A nanobody against ribosomal-protein-alanine N-acetyltransferase

The target is a ribosomal-protein-alanine N-acetyltransferase from Micrococcales, possibly a single domain of the full protein.

Target sequence: MSAPARLRPLTAADLDRVLALEPQLFGRGAWSRRVYDEELVTAGRTYLAAVVDDGPGELLVGWAGLAAGEEAQVMTIGVAPGYRRRGIATQLLGALLDLARGQGARSVLLEVRASDDGAQALYARAGFVPIGRRRHYYVAEGEDAIVMRAELRRGPGPVGSEQAGGR

Starting nanobody (VHH): QGQLVESGGGLVQPGGSLRLSCADAGDFFDAYDYAWYRQAPGKERELVARIDSDSEIDYADFVKGRFTISRDNAKSTLYLQMNSLKPEDTAMYYCARALPRTELLMYWGQGTRVTVSA

The predicted pose of the binder on its target:
């Protein structure tokens, strides 16, 4: 298989499963159904579902969202725990970067816990680099957020065959 | 998407008290994280207090028990009770909201002025 999952728009029909997974993935940062209902209809927000074949139907195994802008922002990336380490998060993140590029963004931003080395490594492989730290962002744990940015390459580029910019 | 409207600022003497309010016209008050920030003339905006959607609270070190943040989900209103005010608390006070995990997209109110002087 060349791709770990099939990507499609996230819809309200997916939300029962998303909401079952949200607390497992994000704990106190979990979003409610009302938040997702609003995000799915908000201009400048795009949400993708990652699905796999499940016999006669499909199973949602991940999702991600992007806020449009000159500096776009990753709103969320979630992967079902039983489907980790299959490249789904990488696939979703790549799709968000492509979407941001197509919308004319110059860069993409995200925030990640300073202690979450796995997520930071994932983002680094996708071309994000740390650009700052937000103190006491995760107040209850006394933990900082690392702000990371991926620069997007847009044409017209300099003359030459190989523009070796970001990742 | 609704506006955030701060109120309750004013002139007060050192040692006095004020209660700031922030009304959020939107329908999603219970889902947001909220914070109070302040900005004194010539200084950068700084965090005063934060309260998340589960009512967990953090205070900046300079607060030292003098201020209390709270939220009333039924009234969609955020509060900051400020006691033992000092001249260095003089600033424009802003409420702000964000979804959890997305504070780079924080939405700001227009602010209310607090002046502490003899």
């Amino acid at each position: 298989m060349s791709a770990p999952a099939r990507l499609r728009p996230l819809t309200a029909a997916d939300l029962d499963r998303v909401l079952a997974l949200e607390p497992q993935l994000f704990g106190r940062g979990a979003w409610s159904r009302r938040v997702y209902d609003e995000e799915l209809v908000t201009a400048g927000r795009t949400y993708l579902a990652a699905v796999v074949d499940d016999g006669p139907g499909e199973l949602l195994v991940g999702w991600a969202g992007l806020a449009a802008g000159e500096e776009a922002q990753v709103m969320t990336i979630g992967v079902a725990p039983g489907y980790r380490r299959r490249g789904i998060a990488t696939q979703l993140l790549g799709a968000l970067l492509d979407l941001a590029r197509g919308q004319g963004a110059r860069s993409v931003l995200l925030e990640v816990r300073a202690s979450d080395d796995g997520a930071q490594a994932l983002y680094a492989r996708a071309g994000f680099v740390p650009i700052g730290r937000r103190r006491h962002y995760y107040v209850a744990e006394g933990e900082d957020a690392i702000v990371m940015r991926a620069e997007l390459r847009r044409g017209p580029g300099p003359v030459g065959s190989e523009q070796a910019g970001g990742r | 998407q609704g506006q955030l409207v701060e109120s309750g600022g004013g002139l007060v003497q050192p040692g006095g008290s004020l209660r700031l309010s922030c009304a959020d016209a939107g329908d999603f008050f219970d889902a947001y994280d909220y914070a109070w920030y302040r900005q004194a003339p010539g200084k950068e905006r700084e965090l005063v207090a934060r309260i998340d959607s589960d009512s967990e609270i953090d205070y900046a070190d300079f607060v030292k028990g003098r201020f209390t943040i709270s939220r009333d989900n039924a009234k969609s209103t955020l509060y900051l009770q400020m006691n033992s005010l000092k001249p260095e608390d003089t600033a424009m006070y802003y409420c702000a909201r964000a979804l959890p995990r997305t504070e780079l997209l924080m939405y700001w109110g227009q602010g209310t002025r607090v002046t502490v002087s003899a």

Numbering is sequential along each chain and follows no antibody scheme. The site on the target combines helix residues (E22, F26, R34, V35, E38), strand residues (Q73, M75, L109, E111, R134) and loops, notably R28 to S32 and H136 to Y138. It thus mixes nonpolar surface with charges of both signs. In the starting nanobody, the binding loop CDR1 lies against target R34 and E38, CDR2 meets target R28 and V139, and CDR3 runs from target W31 across the strands.

All structures and effects here are computed, not measured, and each effect reflects how a structure prediction model rates the interface. Each mutant is built from and compared with the incumbent, the best design so far.

1. The replacements E56→D and L99→P leave predicted binding about the same. In CDR2, the shorter aspartate keeps the salt bridge to target R28 but no longer lies against that residue. In CDR3, proline retains the leucine's contacts with target W31 and V35 and exchanges target E39 for M75. The charge pair and the nonpolar contact both survive, which may explain why smaller side chains are tolerated. The starting design remains the incumbent.

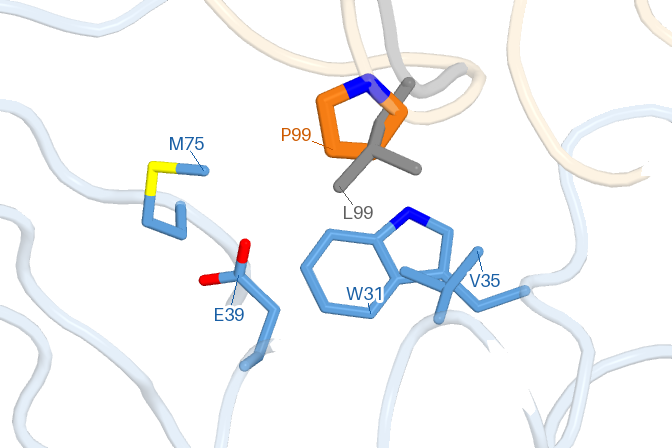
Binder L99→P beside target W31, V35, E39 and M75, with the old side chain in gray, the new one in orange and target residues in blue. In every panel, a dashed line is a polar contact in that particular model; a bond that most other predictions lack is treated as absent in the text.

2. A mutant combining D52→P, D54→W and L104→N performs on a par with the incumbent in silico. Binder position 52 makes no lasting contact in either form. Tryptophan at 54 gives up the salt bridge to target R28, but stays against it and adds a backbone hydrogen bond. Asparagine at 104 loses the leucine's contact with target V147 and gains hydrogen bonds to target E111 and R134. Gains and losses may cancel, and none of these replacements is kept.

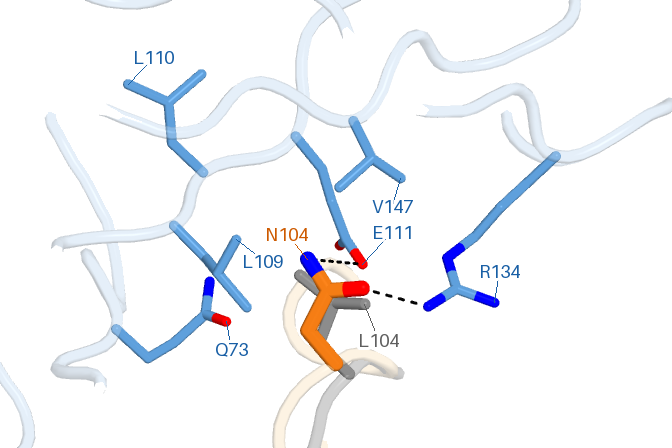
Binder L104→N among target L109, E111, R134 and V147.

3. With R50→L, D58→I, L99→F and L105→W, predicted affinity decreases sharply. In the incumbent, binder R50 hydrogen-bonds to the backbone of target H136 and, like binder D58, touches target V139. The leucine at 99 rests on target W31, V35 and E39, and that at 105 on target Q73 and M75. The mutant cannot be placed reliably on the target, so its contacts are unknown. Crowding by the two aromatic rings and loss of the CDR2 charges are both possible causes. The mutant is discarded.

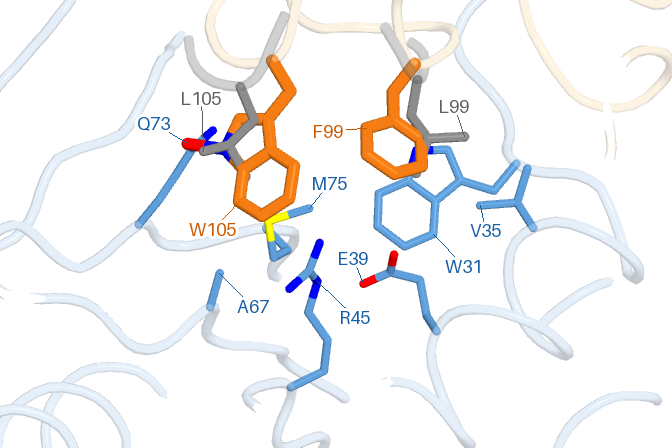
Binder L105→W and L99→F with target W31, V35, E39, Q73 and M75.

4. The pair L99→G and R101→Q has a large negative predicted effect. The incumbent's R101 uses both parts of an arginine, the charged head and the long stem: it forms a salt bridge with target E22, hydrogen-bonds to target T76 and the G29 backbone, and lies against target F26 and W31. Glutamine is shorter and neutral, while glycine at 99 removes a nonpolar side chain and probably loosens the loop. No dependable binding geometry emerges, and either replacement could be responsible. The starting design stands.

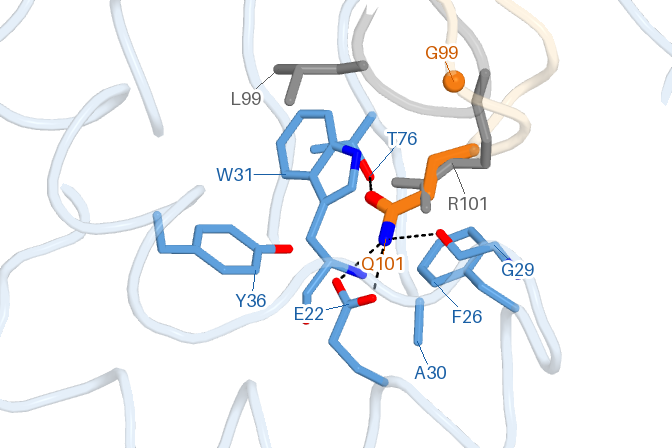
Binder R101→Q and L99→G with target E22, F26, G29, W31 and T76.

5. Carrying D54→Y and E103→T, this mutant outperforms the incumbent in silico. Both replacements surrender a salt bridge, to target R28 and R134 respectively. The tyrosine still lies against target R28. The threonine stays against target Y137 and hydrogen-bonds to target E111, R134 and Y137. A small neutral hydroxyl plausibly suits this spot better than a carboxylate, since the target presents an acid here as well as an arginine, although the two replacements are not tested separately. Binder D27 loses its backbone hydrogen bond to target R34. The mutant becomes the incumbent.

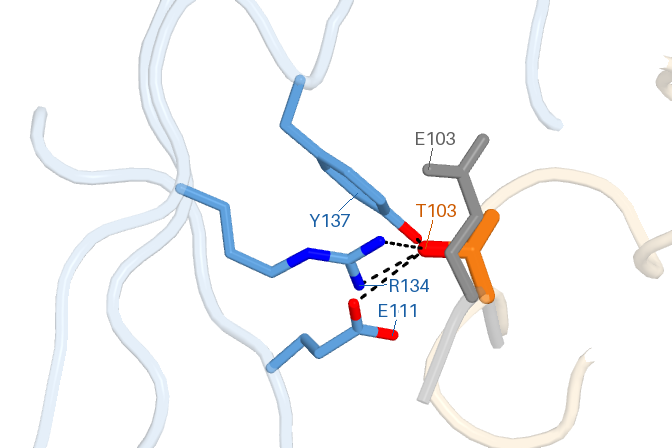
Binder E103→T next to target E111, R134 and Y137.

6. Predicted binding is stronger with A31→D and E56→D. The alanine in CDR1 only grazes target S32 and V35, whereas aspartate hydrogen-bonds to the serine, rests on the valine and forms a salt bridge with target R34. Binder D56 keeps the charge pair with target R28 and now touches target V139 and A140. Since E56→D also appears in the neutral mutant 1, position 31 is the likelier source of the gain, though the backgrounds differ. Both replacements are carried forward.

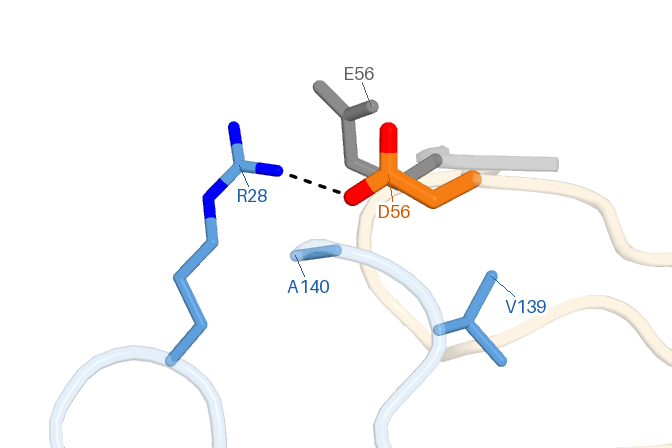
Binder E56→D near target R28, V139 and A140.

7. The reversion D31→A, together with R101→H, underperforms by a wide margin in silico. Alanine forfeits the bonds just gained to target S32 and R34. Histidine, shorter than arginine and mostly uncharged, settles against target G29 and Y138 and loses the links to target E22, F26, W31 and T76. Binder L105 also leaves target Q73. Two separate salt bridges disappear at once, so the cost cannot be assigned to either, and mutant 6 remains the incumbent.

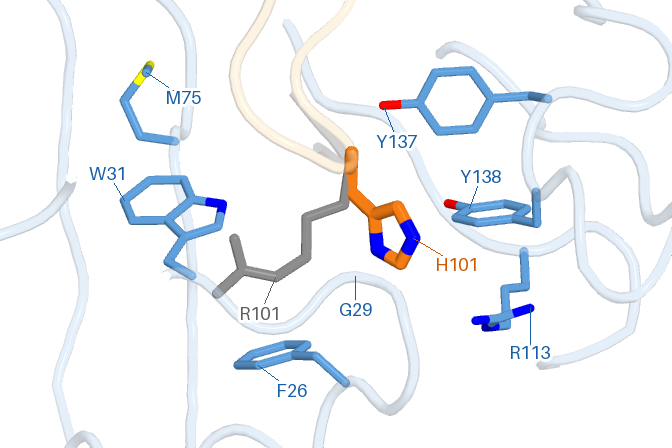
Binder R101→H with target F26, G29, W31 and Y138.

8. With D30→E, S53→I, L99→P and T102→L, predicted affinity increases. Binder positions 30 and 53 have little contact before or after. Proline at 99 keeps target W31 and V35 and lets go of E39. Leucine at 102 meets target W31 and M75 as threonine does, while its backbone hydrogen bond moves from target E111 to Y137. Elsewhere, binder Y32 gains contacts with target V35 and E38, and binder R97 pairs with that glutamate, while binder D31, D56 and T103 give up some contact. More nonpolar surface at 102 and a stiffer loop are plausible contributors. All four replacements pass into the incumbent.

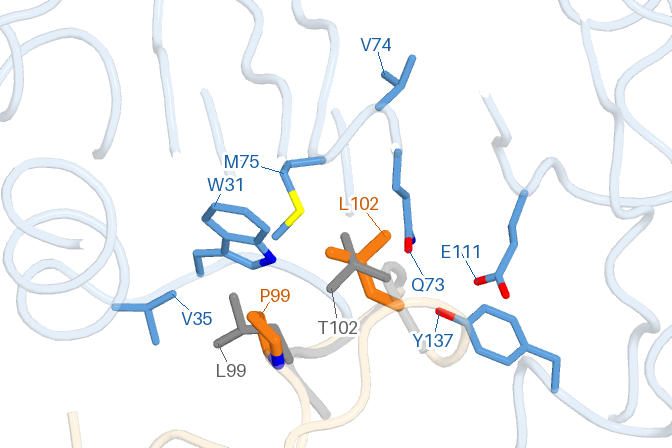
Binder T102→L and L99→P with target W31, V35, M75, E111 and Y137.

9. Making the replacements Y32→T and L102→S gives much weaker predicted binding. Threonine at 32 does not maintain the tyrosine's contacts with target V35 and E38. Serine at 102 preserves the backbone hydrogen bond to target Y137 but no longer covers target W31 and M75. The neighbouring binder T103 loses hydrogen bonds to target E111 and R134, although binder F28 regains target E38. The small polar residues probably leave nonpolar surface unfilled, and neither is kept.

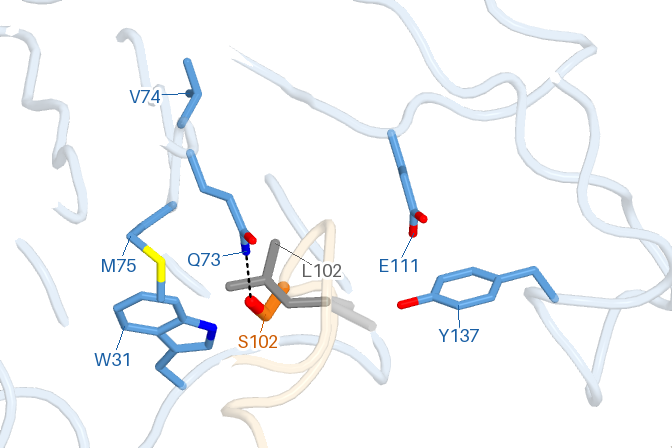
Binder L102→S beside target W31, M75, E111 and Y137.

10. For the consecutive replacements L104→I, L105→Y and M106→R, the predicted effect is positive. Isoleucine holds target Q73, L109 and E111 but loses V147, and tyrosine leaves target M75 and merely brushes Y137. Methionine at 106 has no stable partner, whereas arginine lies along target A67 and Q73 and hydrogen-bonds to the backbone of target A68 and E71. Backbone carbonyls are good acceptors for arginine, so this foothold may account for the gain despite the like charge of nearby target R45. Binder Y32 and R97 lose their bonds to target E38, while binder F28 and D31 gain contact. This mutant is the new incumbent.

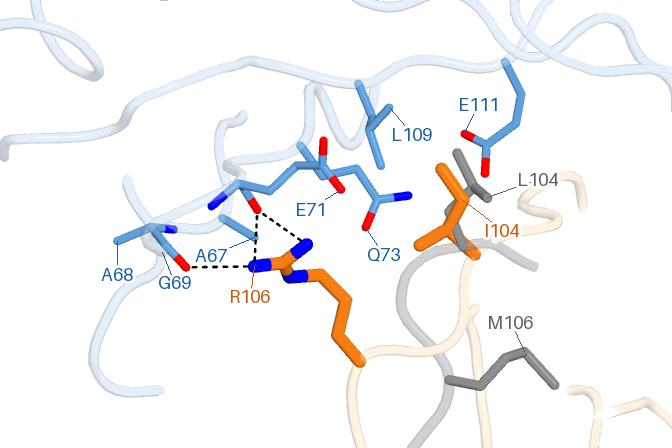
Binder L104→I and M106→R with target A67, A68, E71, Q73, L109 and E111.

11. A mutant bearing Y32→R, R97→F, R101→N and L102→V underperforms severely in silico. Arginine at 32 trades contact with target V35 for a salt bridge to target E38, and position 97 has no regular partner in either form. Asparagine at 101 touches only target Y138, abandoning the arginine's network around target E22. Valine at 102 keeps target M75 and the backbone bond to Y137 but loses E111. The new salt bridge evidently does not offset the combined changes, and the incumbent is retained.

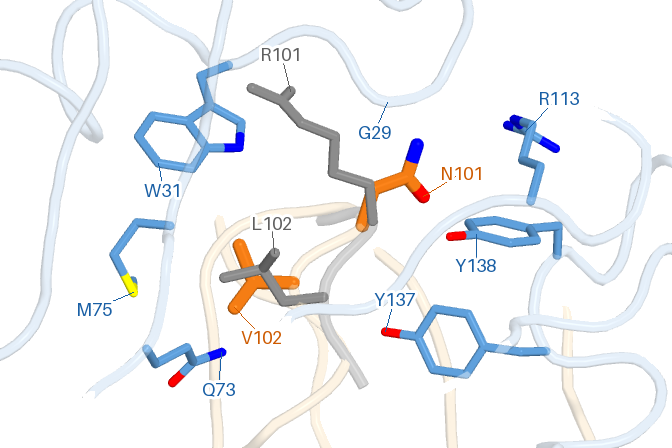
Binder R101→N and L102→V with target G29, W31, M75, Y137 and Y138.

12. Predicted affinity decreases with Y32→V, R50→M and R97→K. Valine at 32 scarcely reaches target V35. Methionine at 50 cannot donate the arginine's hydrogen bond to the backbone of target Y137, and it moves against target V139. Lysine at 97, like the arginine, has no persistent contact. Binder E30 and D31 also lose contacts with target R34, so a looser CDR1 may add to the loss at position 50. The replacements are dropped.

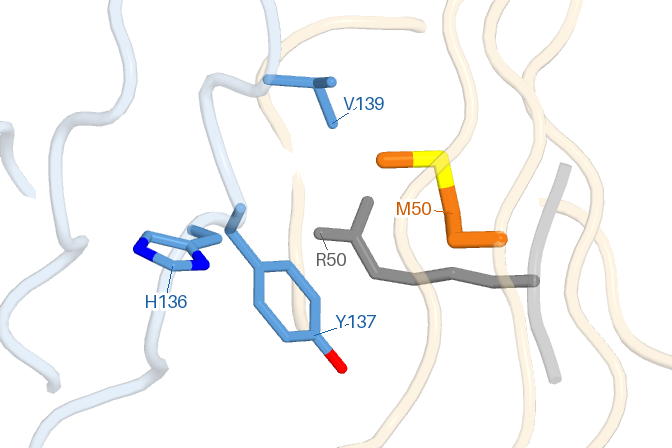
Binder R50→M near target H136, Y137 and V139.

13. The set Y32→L, I53→Q and Y54→E has a negative predicted effect. Leucine at 32 makes only glancing contact with target V35, suggesting that nonpolar character alone does not substitute for the ring. The hydrogen bond to the backbone of target R28 passes from binder Y54 to Q53. Glutamate at 54 touches that arginine without forming a salt bridge, a reminder that neighbouring opposite charges need not pair. Mutant 10 remains the incumbent.

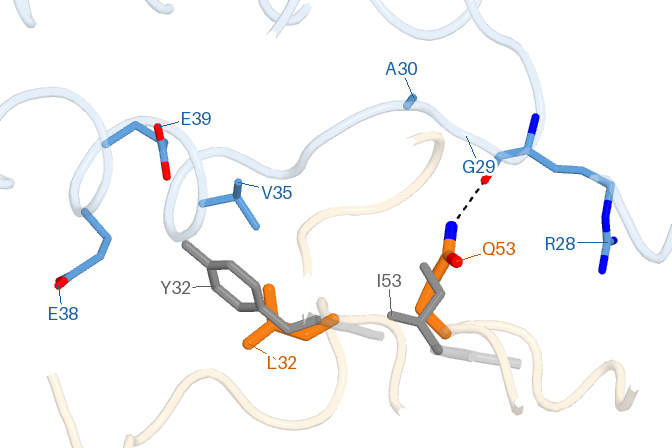
Binder Y32→L and I53→Q with target R28, V35 and E38.

14. After R101→W and Y105→F, predicted binding is weaker. Tryptophan finds contacts with target F26, G29, R113 and Y138, but makes neither the salt bridge to target E22 nor the arginine's hydrogen bonds. Phenylalanine at 105 loses only a marginal contact with target Y137, which points to position 101 as the likelier cause. Binder Y32 and R97 gain contacts with target E38, while binder R106 and Y107 lose target A67 and R45 respectively. Neither replacement is adopted.

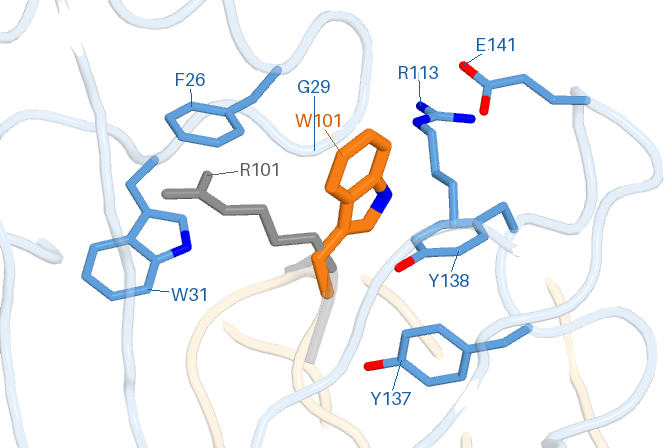
Binder R101→W among target F26, G29, R113 and Y138.

15. Together, D27→N, R101→N, L102→V and Y107→D leave predicted affinity essentially unchanged. Binder positions 27 and 107 lose their hydrogen bonds to target R34 and R45. Asparagine at 101 exchanges the arginine's network for contact with target Y138 and a backbone bond to Y137, and valine at 102 keeps target M75. The contacts do not explain why these losses cost so little. Because R101→N and L102→V also occur in mutant 11, the large drop there may owe more to positions 32 and 97, or to the combination. The incumbent stays.

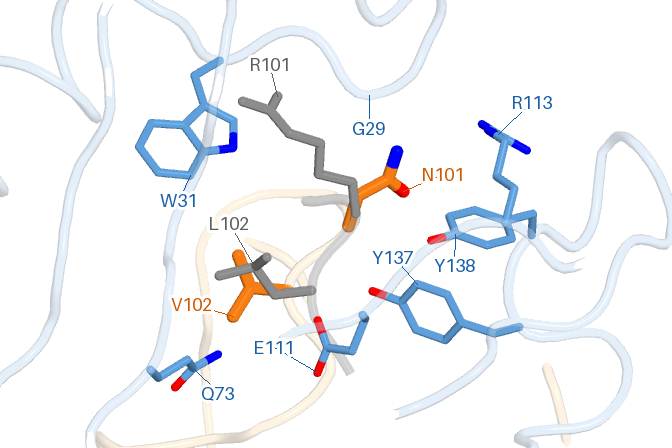
Binder R101→N and L102→V with target G29, W31, E111, Y137 and Y138.

The best design is mutant 10, which includes the replacements of mutants 5, 6 and 8. It far outperforms the starting nanobody in silico, and its interface is predicted with confidence.

Final sequence: QGQLVESGGGLVQPGGSLRLSCADAGDFFEDYDYAWYRQAPGKERELVARIDIYSDIDYADFVKGRFTISRDNAKSTLYLQMNSLKPEDTAMYYCARAPPRLTIYRYWGQGTRVTVSA

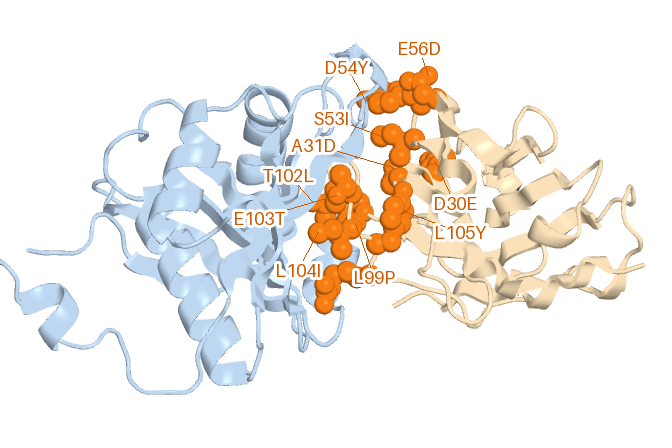
The final complex, with the target in pale blue, the binder in pale orange and the side chains that differ from the start as orange spheres.

Against this target, the predictions favor an interface carried mainly by CDR3, although every preference is inferred from replacements made in groups. Compact nonpolar residues suit target W31, V35, M75 and L109: prolines at binder 99 and 100, leucine at 102 and isoleucine or leucine at 104. A small hydroxyl at binder 103 suits target E111, and arginine at binder 106 reaches the backbone of target A68 and E71. Arginine at binder 101, paired with target E22, is the best supported choice, though asparagine is tolerated in one combination.

Around this core, the predictions favor acids at binder 31 and 56, facing target R34 and R28, tyrosines at binder 32 and 54, against target V35 and R28, and arginine at binder 50 beside target Y137. Every mutant that replaces binder Y32 or R50 has weaker predicted binding. The predictions also disfavor combinations that put glycine or phenylalanine at binder 99, glutamine, histidine or tryptophan at 101, or serine at 102.